Changing a minibinder against a Clostridium PTS system IIA component

The target was the Clostridium PTS system IIA component of the L-Asc family, possibly a single domain of it.

Target sequence: MIEKIINKDVVEVNVEVENWEGAVKAAGDILVKNNKVKETYIEAMIDTVKAIGPYIVMAPGIAMPHARPECGVIDGGISIITLKEPVNFGNKEFDPVKLIFALCAKESESHIELLKDLSVILDDDKVIEKCSNIKTKDELIEILLESYKNNK

Starting binder sequence: NKLKEFMERYTAYMRELKRLKEEGASEEEFQKVVEELLELFRDFLGMSEEEFEKMKEDLKEIHPRSVKSVRIFFEVYLVFHYDFKKYEENQ

Every structure and effect described here came from computer prediction, and none was measured.

The first trial changed binder lysine 85 to glycine, and predicted binding stayed flat. Lys85, in the fifth helix, had formed a salt bridge with target Asp47, whereas glycine made no lasting contact. The bridge apparently contributed little, and the starting design was kept.

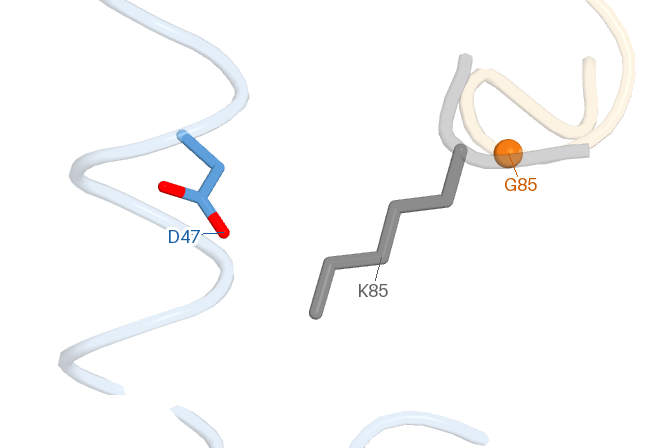
Lysine 85 to glycine near target Asp47, with the old side chain in gray, the new in orange and target residues in blue. Only one of the repeated predictions is pictured each time, with dashes for its possible hydrogen bonds; the text goes by what most predictions agree on, which may be fewer bonds.

Changing isoleucine 72 to methionine, in the binder's fourth helix, was predicted to stabilize binding. Both side chains touched target Ser119 and Leu122, but methionine exchanged Met58 for Met64 and Leu115. Its longer, flexible chain probably fitted this hydrophobic patch better. Binder Ile62 also gained contact with target Leu115 and Lys116, and binder Ser69 hydrogen bonded to target Asp123, which binder Lys68 stopped touching. Met72 was carried forward.

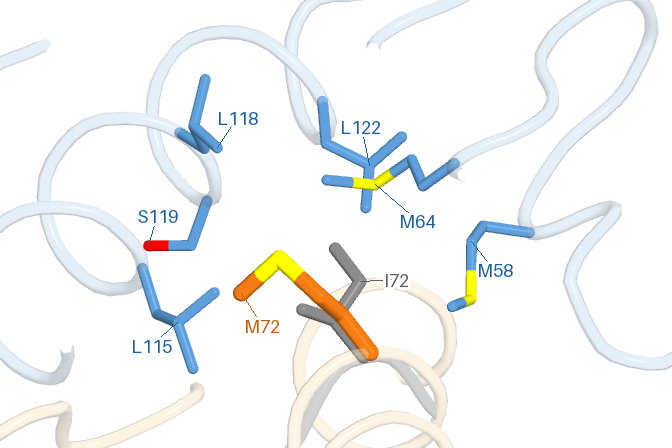
Isoleucine 72 to methionine among target Met58, Met64, Leu115, Ser119 and Leu122.

According to the prediction, changing valine 79 to asparagine made the binder worse at holding the target. Valine, also in the fourth helix, had rested against target Thr48, His66 and Ala67. Asparagine kept only His66, with which it formed a hydrogen bond. That bond seemingly did not repay the lost nonpolar packing, and valine stayed.

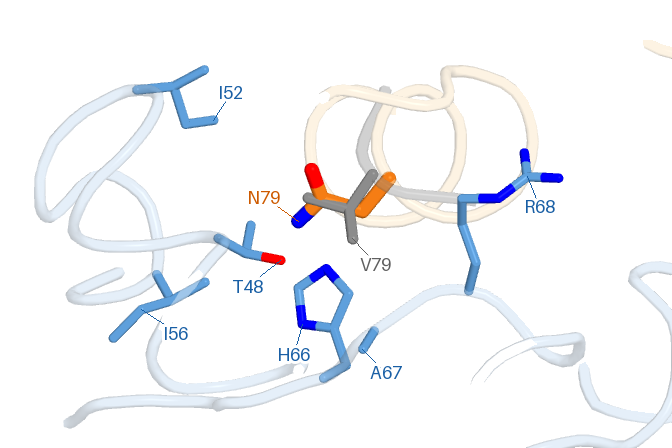
Valine 79 to asparagine beside target Thr48, His66 and Ala67.

The variant with glutamate 75 changed to aspartate performed worse in the model than the best design so far. This fourth-helix residue still touched target Tyr55 and Met58 and added a backbone hydrogen bond with His66. Binder Met72 gained contact with target Met58, but binder Arg71 lost its hydrogen bond to that residue's backbone. The shorter side chain may have held its charge too close to nonpolar surface. The change was dropped.

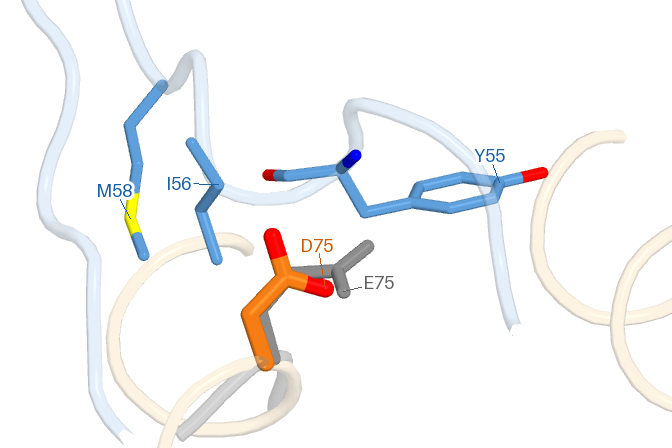
Glutamate 75 to aspartate beside target Tyr55, Ile56 and Met58.

The next trial changed phenylalanine 80 to leucine, which was expected to compromise binding. Near the end of the fourth helix, the ring had touched target His66, Ala67, Pro69, Ala105 and His111. Leucine retained only Pro69 and a backbone hydrogen bond with Arg68. It probably covered less surface without offering anything in return, and it was not kept.

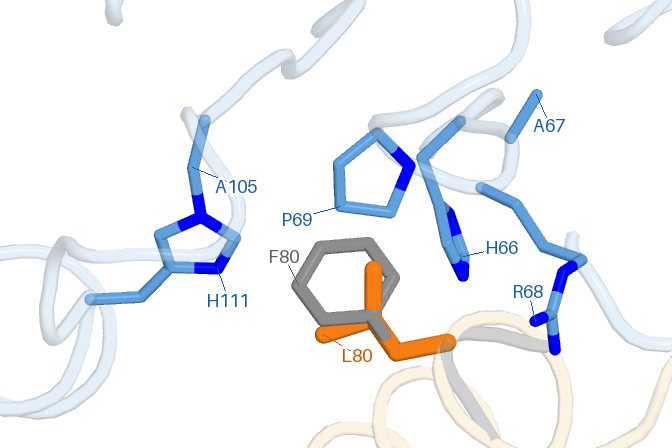
Phenylalanine 80 to leucine among target His66, Ala67, Arg68, Pro69, Ala105 and His111.

With glutamate 75 changed to isoleucine, phenylalanine 84 to methionine and glutamate 88 to leucine, estimated affinity was higher than that of the best design so far. Ile75 kept target Tyr55 and Met58 and added Ile56, plausibly suiting these hydrophobic neighbors better than a carboxylate had. In the fifth helix, Met84 kept target Ala51 and exchanged Asp47 and Thr48 for Ile52. Neither side chain at 88 made a consistent contact in this comparison. No single change could be credited, and all three were carried forward.

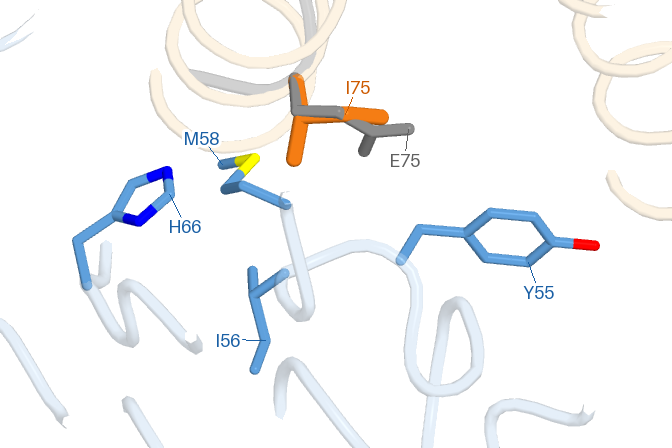
Glutamate 75 to isoleucine beside target Tyr55, Ile56 and Met58.

When serine 69 was changed to glycine, computed binding stayed level. Early in the fourth helix, serine had hydrogen bonded to target Asp123, while glycine only grazed Asp123 and Ser119. Binder Thr11 gained a hydrogen bond to target Tyr55 and binder Phe73 met target Ile112, but binder Ile62 left target Lys116. The serine's bond seemed dispensable, though the change was not adopted.

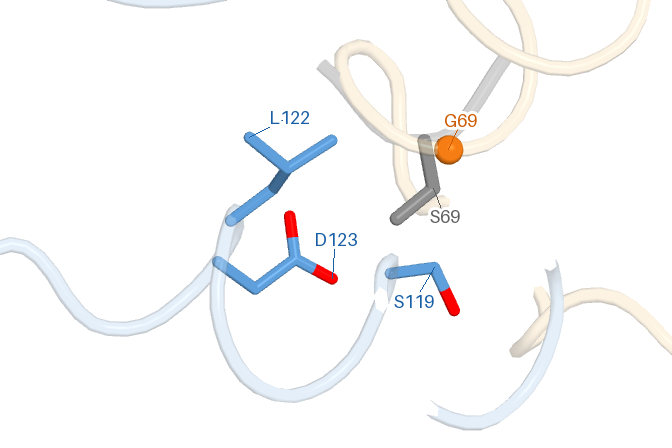
Serine 69 to glycine near target Ser119, Leu122 and Asp123.

Changing leucine 3 to phenylalanine, isoleucine 75 to valine and methionine 84 to leucine was judged neutral for predicted binding. Position 3, in the first helix, still touched target Ile52, and Val75 kept all of isoleucine's partners. Leu84 held target Ile52 but lost Ala51. Binder Tyr10 gained contact with target Tyr55, and binder His81 lost a backbone hydrogen bond with target Arg68. These hydrophobic exchanges appeared tolerable as a group, but none was kept.

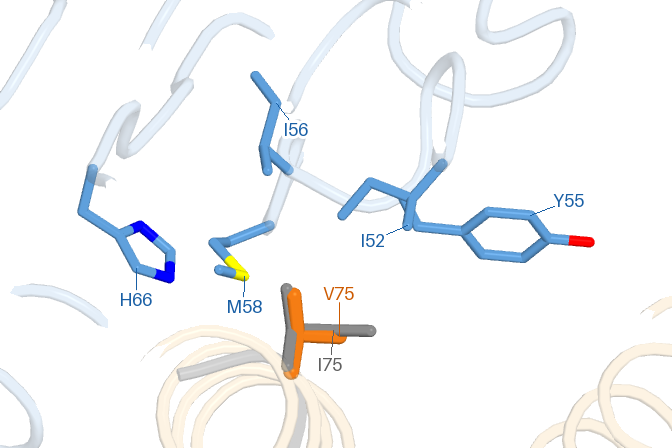
Isoleucine 75 to valine beside target Tyr55, Ile56 and Met58.

By the prediction, changing lysine 68 to arginine left the binder no better or worse at holding the target. At the start of the fourth helix, both residues touched target Ala59, hydrogen bonded to the Leu122 backbone and formed a salt bridge with Asp125, so either positive side chain seemed to serve. Packing against Leu122 and the bond from binder Ser69 to target Asp123 were lost, while binder Glu61 gained a backbone hydrogen bond with target Lys116. Lysine remained.

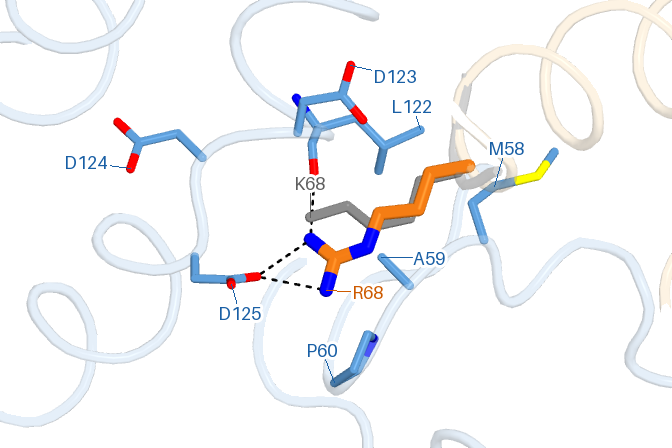
Lysine 68 to arginine near target Ala59, Leu122 and Asp125.

The variant with phenylalanine 80 changed to glutamine performed better in the model than the best design so far. Glutamine gave up the ring's packing against target His66, Ala67, Pro69 and Ala105 and the backbone bond with Arg68, and instead hydrogen bonded to His111. Its amide may have supplied a polar match that leucine could not. Elsewhere, binder Tyr10 and Thr11 engaged target Tyr55, and backbone hydrogen bonding was gained between binder Glu61 and target Lys116 but lost between binder His81 and target Arg68. Gln80 was carried forward.

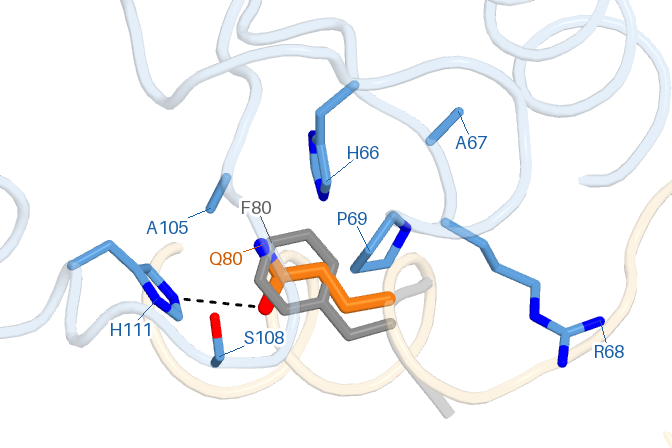
Phenylalanine 80 to glutamine among target His66, Pro69, Ala105 and His111.

Another trial changed lysine 85 to leucine, and binding was expected to suffer. Lysine by now only brushed target Asp47, and leucine made no stable contact. Binder His81 regained its backbone bond with target Arg68, but binder Asp83 lost its salt bridge to that arginine, and binder Met84 left target Thr48 and Ala51. Since glycine had been tolerated earlier, disturbance of these neighbors was a likelier cause than the missing charge. Lysine was retained.

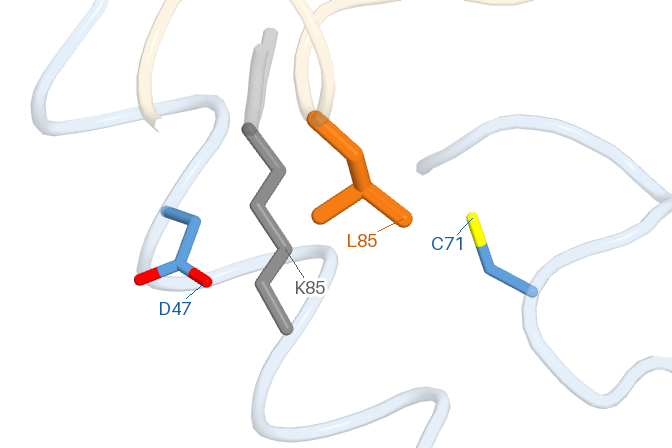
Lysine 85 to leucine near target Asp47.

With histidine 81 changed to lysine, estimated affinity was close to that of the best design so far. Both residues, at the end of the fourth helix, only skimmed target Arg68, suggesting a peripheral position. Binder Glu61 gained a salt bridge with target Lys116, and binder Val76 a backbone hydrogen bond with target His66, without evident benefit. Histidine stayed.

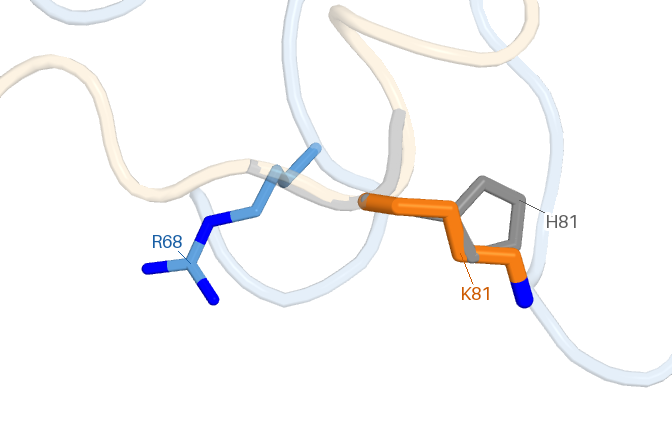
Histidine 81 to lysine near target Arg68.

When methionine 7 was changed to leucine, tyrosine 10 to phenylalanine and alanine 12 to glutamate, predicted binding held steady. In this first helix, Leu7 kept target Ile52 and Tyr55 and added a backbone hydrogen bond with the latter. Phe10 still lay against target Tyr55, suggesting that the ring mattered more than the hydroxyl. Position 12 had no regular partner in either form, and binder Glu61 lost its backbone bond with target Lys116. The set was not adopted.

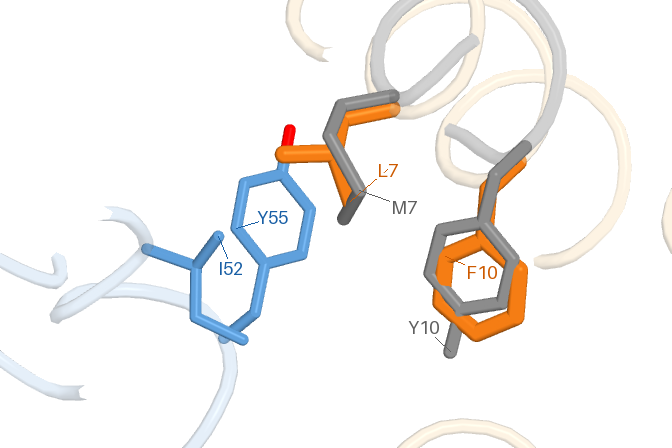
Methionine 7 to leucine and tyrosine 10 to phenylalanine beside target Ile52 and Tyr55.

Changing lysine 18 to methionine, further along the first helix, came out neutral for computed binding. The salt bridge with target Glu93 disappeared with nothing in its place, as did binder Glu61's backbone bond with target Lys116. Exposed salt bridges often contribute little because water competes for the charges, which may have applied here. Lysine was kept.

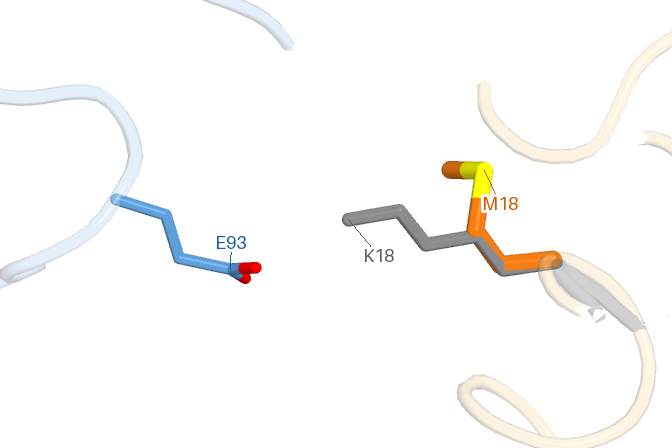
Lysine 18 to methionine near target Glu93.

According to the prediction, changing glutamate 61 to lysine neither strengthened nor weakened the binder's hold. This third-helix residue lost its backbone bond with target Lys116 but still leaned on Ile112. Either side chain could presumably offer its carbon stem to the isoleucine, whatever its charge. Glutamate remained.

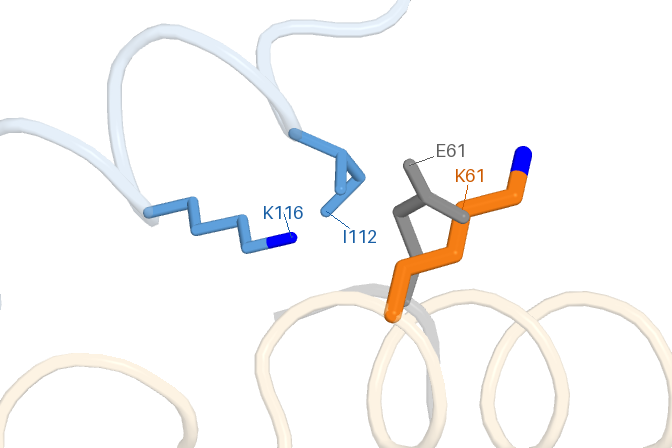
Glutamate 61 to lysine beside target Ile112 and Lys116.

The best design overall carried Met72, Ile75, Gln80, Met84 and Leu88. Its predicted binding was far better than that of the starting design, and its interface was modelled with confidence. In that structure, binder Leu88 did reach target Asp47, Lys50 and Ala51.

Final binder sequence: NKLKEFMERYTAYMRELKRLKEEGASEEEFQKVVEELLELFRDFLGMSEEEFEKMKEDLKEIHPRSVKSVRMFFIVYLVQHYDMKKYLENQ

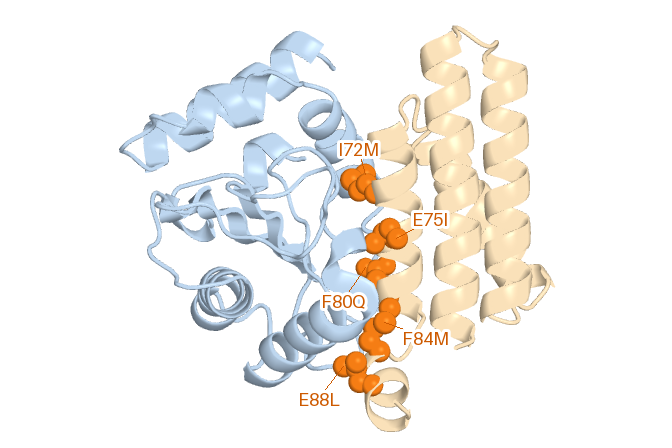
The final complex, with the target in pale blue, the binder in pale orange and side chains differing from the start as orange spheres.

For this target, the predictions favored an interface carried by the binder's fourth helix. They preferred methionine at 72, against target Met64, Leu115 and Leu122, and nonpolar valine at 79, against Thr48, His66 and Ala67. At 80 they favored glutamine, able to hydrogen bond to target His111. A branched hydrophobic residue at 75, facing target Tyr55, Ile56 and Met58, was favored together with methionine at 84 and leucine at 88, although their separate contributions were unresolved.

Around this core, the modelled interface had hydrophobic side chains at binder positions 7 and 10 against target Tyr55, and accepted lysine or arginine at 68 beside target Asp125. Charge at 18 and 61 seemed to matter little. The predictions argued against aspartate at 75, asparagine at 79, and leucine at 80 or 85.